# Fitting a nanobody to a Txe/YoeB toxin

How does a binder grip a surface where positive and negative charges sit side by side, next to a small nonpolar patch and a glycine that offers only backbone? A charge that attracts one neighbour may repel the next. This is the problem posed by a largely helical site on a Txe/YoeB family addiction module toxin from Lactobacillales.

Target sequence: MIFENKQDVLQLAPTFVLKQHRSVTKKDVPELIKRGLKDEYDEILEILRRKPTAHVRSNEQLKNYKGLKKAHSMRINGKERVVFTIDKVNQIVWIWSAFGHYNDN

Starting nanobody: EVQLVESGGGLVQPGGSLRLSCAASGGSSSSNTMGWFRQAPGKEREFVAAINTKDGGAAYADSVKGRFTISADNSKNTAYLQMNSLKPEDTAVYYCAKIRGGEGDDWGQGTLVTVSS

Backbone model:
């Protein structure tokens, strides 16, 4: 597995369309704005548009995320992460979570 | 280092409106997030509203949604809080902040808003 440079990924042309689950746009993104984390989230979105498989921001496959097949995460910071899935056939990245469930407890 | 100066506070009757301003100076560029918080006597400081000044995305506390609007004028490095339909429970010192996601936020000195008959 080869580590990638984030800035090189950001220079690629976007080829994926992003789709955010309704709870992400209605709940998670406002919480990220409130906490001053929107800039980091936006950078992850630009990475996902270009190369969602890139080994940046601690990109890792999740074993058992809420029944999703082959879900991945990229870290916003040490606590929060973006959870997504990749549809390579249709070139769609689905964003399922952008703010951790720890705040739901 | 960033200096934040709030203005626009004052005394207003219930149902009235005020517009708060927060001017930023001192050359900060590390955060695109400006926010407003408030603190009533004897209570903890609470979140009111925040805006990402790069794209205009905003977040509001439930207690102010539909009544308050946050905006920014990047040419003046200023964030605004338009407060409509004010209630006595909105009485507080309002603080502007530049929010850095846990990397040391910058705060203004506060401006007093009193909503009273």
């Amino acid at each position: 597995m080869i580590f990638e440079n984030k800035q090189d990924v950001l220079q690629l042309a976007p080829t994926f369309v992003l789709k955010q689950h309704r709870s992400v746009t209605k709940k998670d993104v406002p919480e990220l704005i409130k906490r001053g984390l929107k800039d980091e989230y936006d950078e992850i979105l630009e990475i996902l548009r270009r190369k969602p498989t890139a080994h940046v921001r601690s990109n890792e496959q999740l074993k058992n995320y809420k029944g999703l097949k082959k879900a991945h995460s990229m870290r916003i910071n040490g606590k929060e992460r973006v959870v997504f899935t990749i549809d390579k056939v249709n070139q769609i990245v689905w964003i399922w979570s952008a703010f951790g469930h720890y705040n739901d407890n | 280092e960033v200096q934040l100066v709030e203005s626009g506070g004052g005394l207003v009757q219930p149902g009235g409106s005020l517009r708060l301003s927060c001017a930023a100076s001192g050359g900060s560029s590390s955060s695109n997030t400006m926010g407003w918080f408030r603190q009533a006597p004897g209570k903890e400081r609470e979140f009111v509203a925040a805006i990402n000044t790069k794209d205009g995305g905003a977040a509001y506390a439930d207690s102010v949604k539909g009544r308050f609007t946050i905006s920014a004028d990047n040419s003046k490095n200023t964030a605004y809080l338009q407060m409509n339909s004010l209630k006595p429970e909105d009485t507080a010192v309002y603080y502007c902040a530049k929010i850095r996601g846990g990397e040391g936020d910058d705060w203004g000195q506060g401006t007093l808003v009193t909503v009273s008959s």

Every structure and binding outcome here is predicted by computation, and none is measured. Each candidate makes swaps in the baseline, the best design so far. Numbering is sequential along each chain, not by an antibody scheme, and residues belong to the binder unless marked as the target's. CDR1, CDR2 and CDR3 are the nanobody's binding loops.

## 1. G57L and R100K

Q: G57 in CDR2 grazes target I33, and R100 in CDR3 grazes target G36. Do G57L and R100K favour binding or disfavour it?

A: They favour it in the prediction, and this candidate becomes the baseline. L57 lightly touches target V29, I33 and K38, K100 still grazes target G36, and A50 stops packing against target I33. Leucine may cover more nonpolar surface, but neither swap is tested alone.

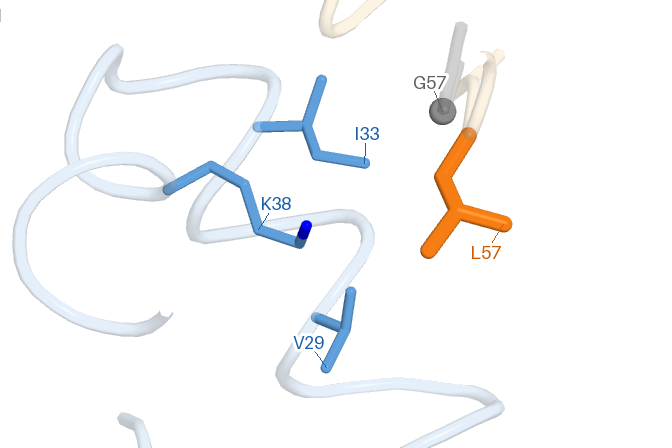
G57L beside target V29, I33 and K38, with the old side chain gray, the new one orange and target residues blue. Each close-up shows one of several predicted models, with close polar atoms joined by dashes; the discussion ignores those that don't recur across predictions.

## 2. A59I and G101Y

Q: A59 in CDR2 rests against target P30 and I33, while G101 in CDR3 brushes target R35, G36 and L37. Do A59I and G101Y strengthen the binder's hold?

A: No, predicted binding gets far weaker, and the baseline stays. No reliable bound arrangement emerges. Both swaps add bulk, so crowding is plausible, though either could be responsible.

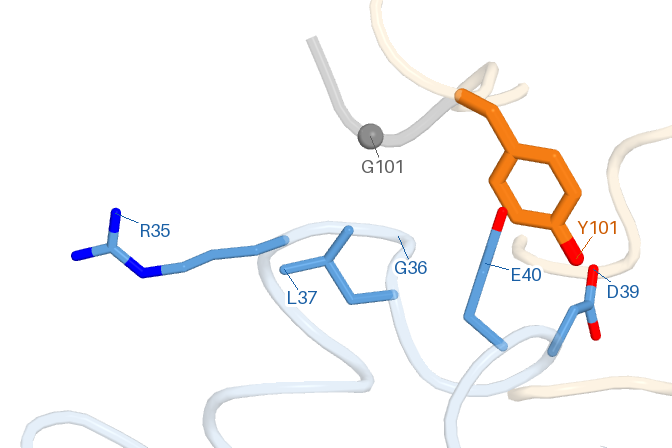
G101Y overlaid on the baseline pose, near target R35, G36 and L37.

## 3. N32A, N52Q and D55V

Q: N32 in CDR1 and N52 in CDR2 hydrogen-bond to target D39. N52 also lies against target K38, with which D55 forms a salt bridge. Do N32A, N52Q and D55V sacrifice binding strength?

A: Yes, much predicted strength is sacrificed, and the swaps are dropped. The binder cannot be placed with confidence, perhaps because target K38 and D39 lose polar partners together.

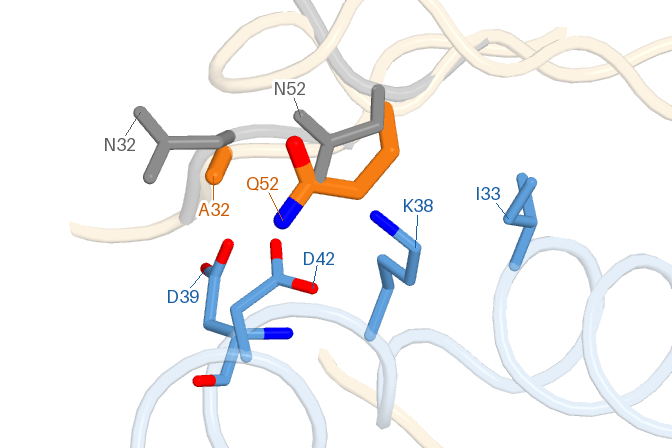
N52Q and N32A overlaid on the baseline pose, near target K38, D39 and D42.

## 4. A50V, N52S and I99V

Q: A50 in CDR2 skims target I33 and K34, N52 meets target K38 and D39, and I99 in CDR3 presses against target R35 and G36. Do A50V, N52S and I99V favour binding or disfavour it?

A: They strongly disfavour it in the model, so the baseline stands. The complex is too uncertain to interpret. Shortening two contacting side chains while enlarging another may spoil the fit.

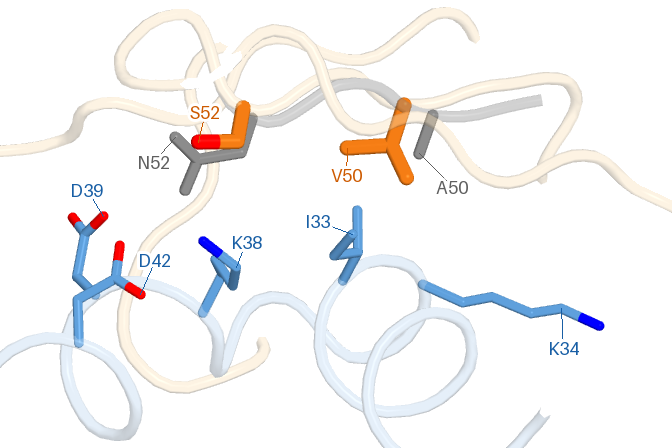
N52S and A50V with target I33, K34, K38 and D39.

## 5. A50Y and A58V

Q: In CDR2, A50 lightly touches target I33 and K34, and A58 just reaches target I33. Do A50Y and A58V tighten the binder's grip?

A: No, computed binding is far weaker, and neither is kept. There is no dependable pose. A light contact need not mean spare room, and these alanines may sit where larger groups cannot.

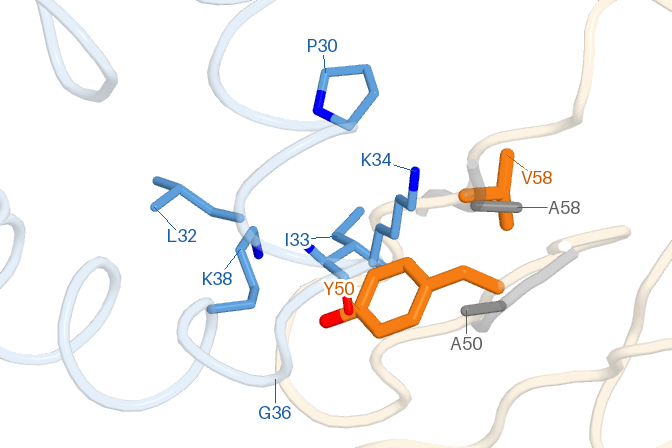
A50Y and A58V overlaid on the baseline pose, near target P30, I33 and K34.

## 6. T33N

Q: The binder's T33, in CDR1, sits against target I33 and G36. Does T33N sacrifice binding strength?

A: Yes, predicted strength falls, so threonine stays. N33 keeps the contact with target G36 but loses target I33, against which A50 now packs. Threonine's methyl group probably suits that nonpolar neighbour better than an amide does.

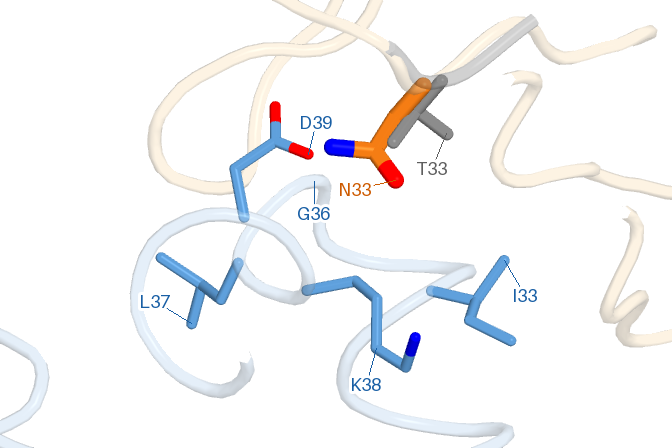
T33N with target I33, G36 and L37.

## 7. N32D, A50L and N52D

Q: N32 and N52 both hydrogen-bond to target D39, N52 also leans on target K38, and A50 skims target I33 and K34. Do N32D, A50L and N52D favour binding or disfavour it?

A: They heavily disfavour predicted binding, and the baseline is unchanged. No trustworthy complex forms in the model. Repulsion between D32 and target D39, or crowding by L50, could contribute, but this candidate cannot separate the causes.

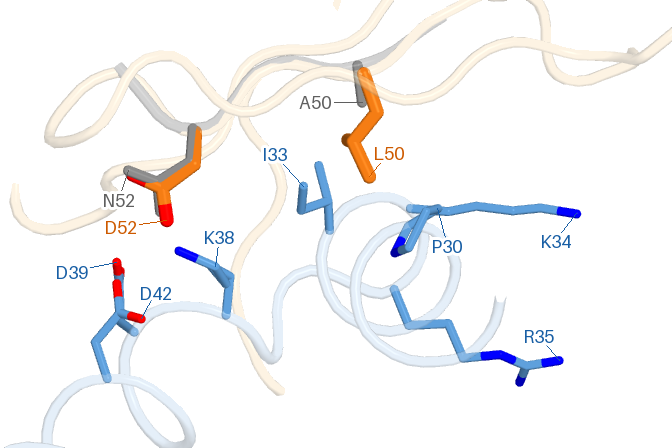
N52D and A50L overlaid on the baseline pose, near target I33, K34, K38 and D39.

## 8. N52D

Q: N52 lies against target K38 and hydrogen-bonds to target D39. Does N52D alone strengthen the binder's hold?

A: Yes, predicted binding strengthens, and N52D joins the baseline. D52 adds a salt bridge to target K38, despite sitting near the acidic target D39 and D42. The binder's K54 now bridges to both of those acids, while T33 loses its packing on target G36.

The gain probably comes from this complementary charge network. It also suggests that candidate 7 suffers from its other swaps, or from the combination.

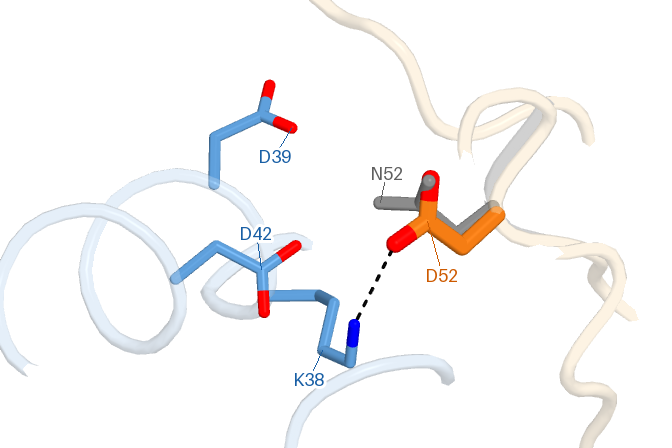
N52D with target K38, D39 and D42.

## 9. D52E, L57Y and G102N

Q: D52 pairs with target K38, L57 brushes target V29, I33 and K38, and G102 in CDR3 shares a backbone hydrogen bond with target R35. Do D52E, L57Y and G102N sacrifice binding strength?

A: Yes, modelled strength drops sharply, and all are discarded. E52 touches target K38 without the salt bridge and remains near target D39. N102 loses the backbone bond and only grazes target N77. Y57 packs against target V29 and I33, but apparently cannot repay those losses.

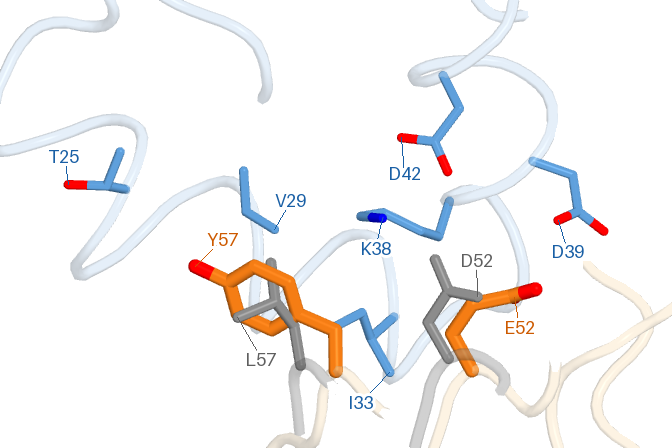
D52E and L57Y with target V29, I33, K38 and D39.

## 10. I51N, K54W and G101A

Q: In CDR2, I51 grazes target I33 and K54 forms salt bridges with target D39 and D42. G101 bonds backbone to backbone with target G36. Do I51N, K54W and G101A favour binding or disfavour it?

A: They are predicted to disfavour it greatly, so the baseline holds. The binder's placement is uncertain. Losing the lysine's charge may undo the network around D52, though the other swaps could also matter.

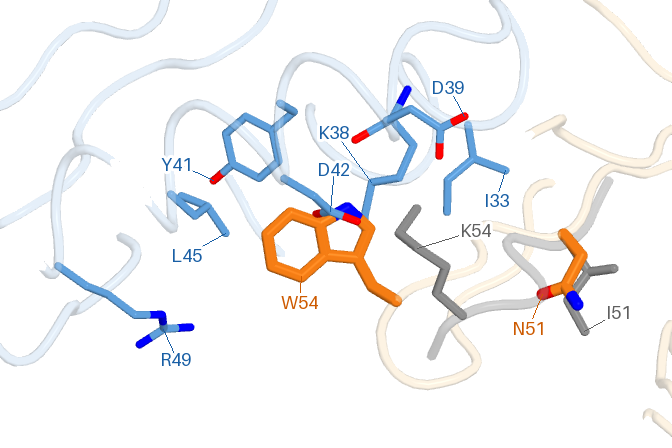
K54W and I51N overlaid on the baseline pose, near target I33, D39 and D42.

## 11. I99G

Q: I99 rests on target G36. Does I99G strengthen the binder's hold?

A: No, expected binding gets far weaker, and the swap is rejected. G99 makes no lasting contact. Target D39 loses a hydrogen bond from N32 and its salt bridge with K54, though it gains a bond from S31. A side chain at 99 seems to brace the wider interface.

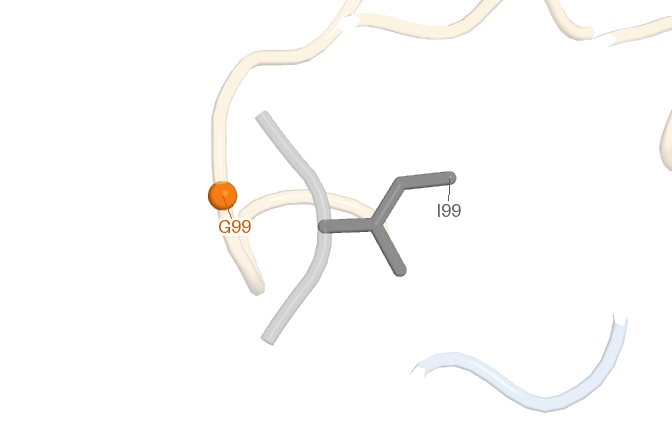
I99G, with the old binder laid onto the new pose and no target residue near enough to draw.

## 12. I99L, E103R and D105T

Q: In CDR3, I99 rests on target G36, while E103 and D105 have no consistent target contact. Do I99L, E103R and D105T sacrifice binding strength?

A: No, predicted strength improves, and all three enter the baseline. L99 still covers target G36, R103 grazes target R35, and T105 finds no steady partner. K100 now packs against target D39, and the backbones of G101 and G102 bond to target E40 and G36, respectively.

N32 and K54 lose some packing, and K54 loses its bridge to target D39. A better-seated CDR3 may outweigh this, but no single swap can claim the credit.

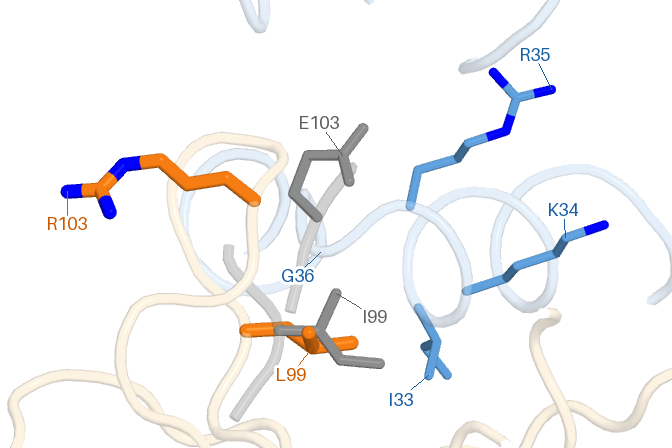
I99L and E103R with target I33, K34, R35 and G36.

## 13. D52G, L57P and A59T

Q: D52 pairs with target K38, L57 brushes target V29, I33 and K38, and A59 sits against target P30 and I33. Do D52G, L57P and A59T favour binding or disfavour it?

A: They disfavour computed binding and are not kept. P57 packs against target I33, and T59 adds contact with target K34. G52, however, only grazes target I33, and N32 loses a hydrogen bond to target D39. Again, extra packing seems a poor trade for polar partnerships.

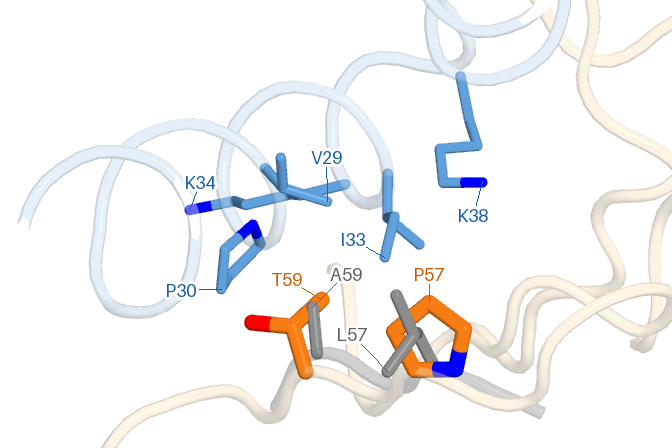
A59T and L57P with target P30, I33 and K34.

## 14. G101L

Q: The backbone of G101 hydrogen-bonds to target G36 and E40. Does G101L strengthen the binder's hold?

A: No, predicted binding stays roughly where it is, and glycine remains. L101 keeps both bonds and packs against target E40, while K100 gains a salt bridge to target D39. The preserved backbone bonds may explain the tolerance, but why the added contacts bring no gain is unclear.

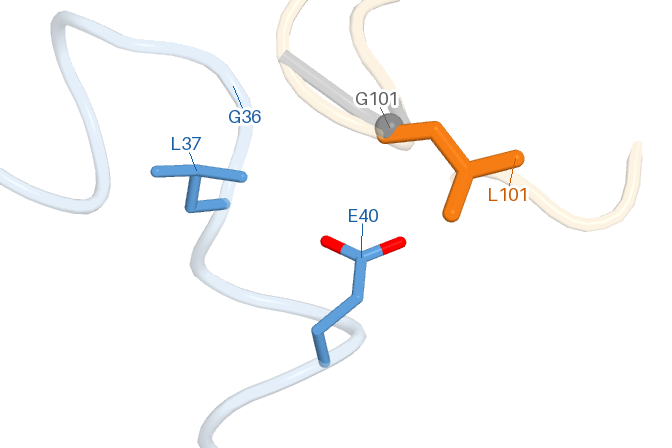
G101L with target G36, L37 and E40.

## 15. L99H

Q: L99 lies against target G36. Does L99H sacrifice binding strength?

A: Yes, a great deal of modelled strength is lost, so leucine stays. H99 packs against target R35 and G36, but G101 loses its bonds to target G36 and E40, and K100 no longer packs against target D39. The rigid, polar ring probably unsettles the neighbouring loop.

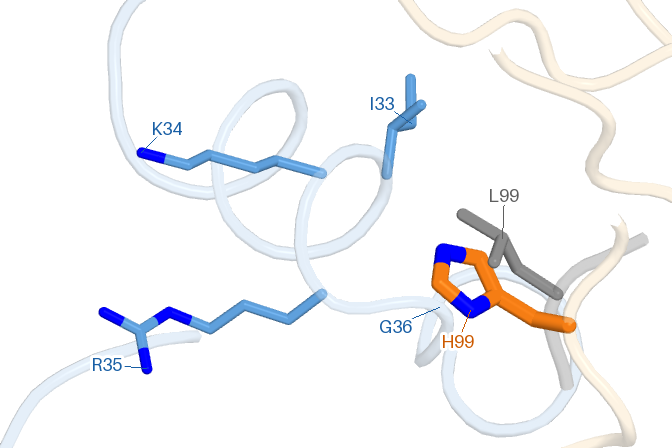
L99H with target K34, R35 and G36.

## 16. L57A and G102D

Q: L57 lightly touches target V29, I33 and K38, and G102 shares a backbone bond with target G36. Do L57A and G102D favour binding or disfavour it?

A: Neither, the prediction suggests, and the baseline stays. A57 grazes target I33 and K38, D102 bonds instead to target N77, and K54 regains its bridge to target D39. Meanwhile L99, K100 and G101 give up contacts with target G36, D39 and E40, respectively. Gains and losses may cancel.

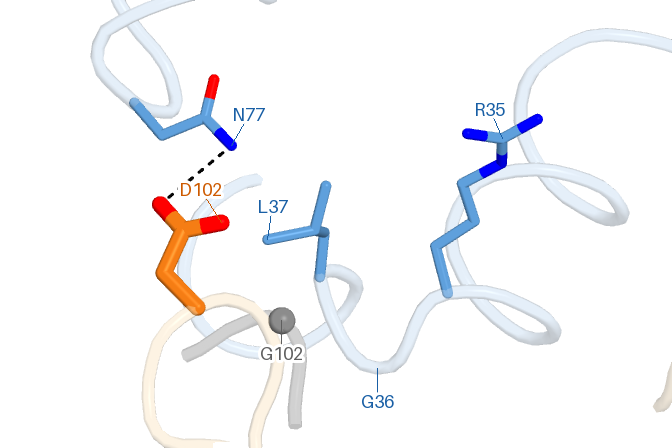
G102D with target R35, G36 and N77.

## 17. S30D

Q: S30 in CDR1 just reaches target D39. Does S30D tighten the binder's grip?

A: No, expected binding is about the same, and serine is retained. D30 also only skims target D39, probably too loosely for their like charges to matter.

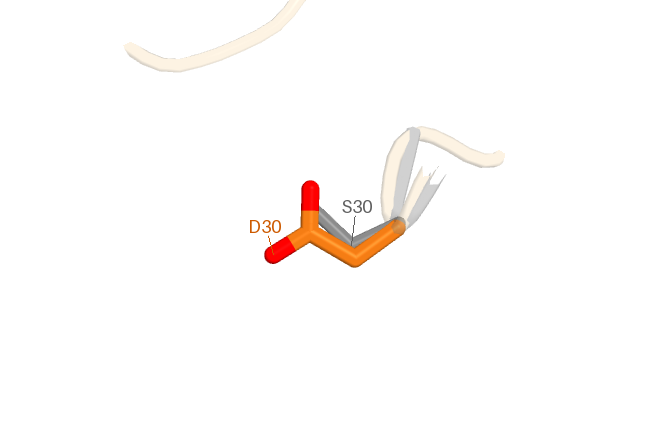
S30D, with no target residue near enough to draw.

## 18. A50L, D52G and L99Y

Q: A50 grazes target I33, D52 pairs with target K38, and L99 covers target G36. Do A50L, D52G and L99Y sacrifice binding strength?

A: Yes, predicted strength falls steeply, and the baseline stands. No convincing pose emerges. Removing a salt bridge while adding bulk at 50 and 99 offers several possible causes.

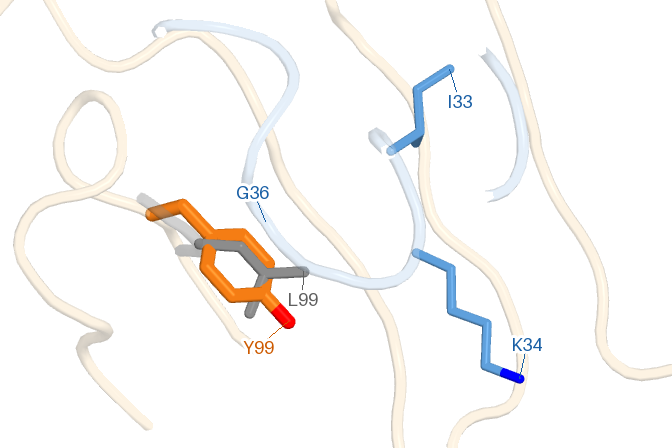
L99Y overlaid on the baseline pose, near target I33, K34 and G36.

## What this target wants

The best design is candidate 12, carrying N52D, G57L, I99L, R100K, E103R and D105T. It is predicted to bind far better than the starting nanobody, with a confidently modelled interface.

Final sequence: EVQLVESGGGLVQPGGSLRLSCAASGGSSSSNTMGWFRQAPGKEREFVAAIDTKDGLAAYADSVKGRFTISADNSKNTAYLQMNSLKPEDTAVYYCAKLKGGRGTDWGQGTLVTVSS

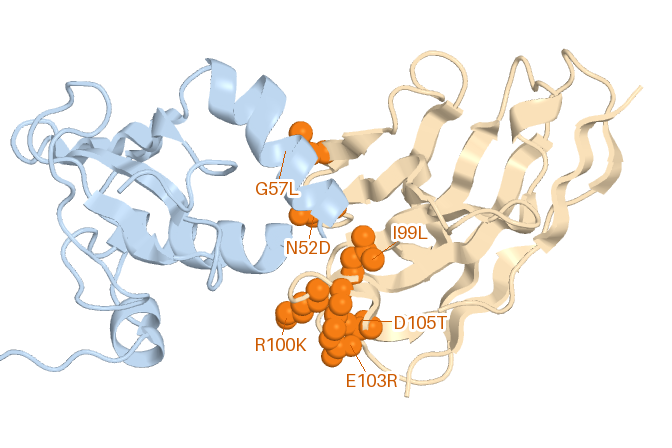
The whole final complex, with the target pale blue, the binder pale orange and side chains that differ from the start as orange spheres.

The predictions favour short acidic side chains around target K38, supplied by D52 and D55, and a hydrogen-bonding partner for target D39, supplied by N32. Aspartate at 52 has the cleanest support, since it improves predicted binding on its own.

Over target G36, they favour leucine or isoleucine at 99, with K100 against target D39 and the backbone at 101 and 102 bonding to target G36 and E40. Nearby, A59 covers target P30 and I33, framework F47 rests on target K34, and threonine is preferred to asparagine at binder position 33.

The predictions argue against glycine or histidine at 99. Enlarging A50, or replacing D52 with glycine or glutamate, also looks risky, although those swaps appear only in combinations. Positions 30, 57, 101 and 102 tolerate some change. Overall, the models favour preserving the charge pairs and the seating of CDR3 over simply adding contact.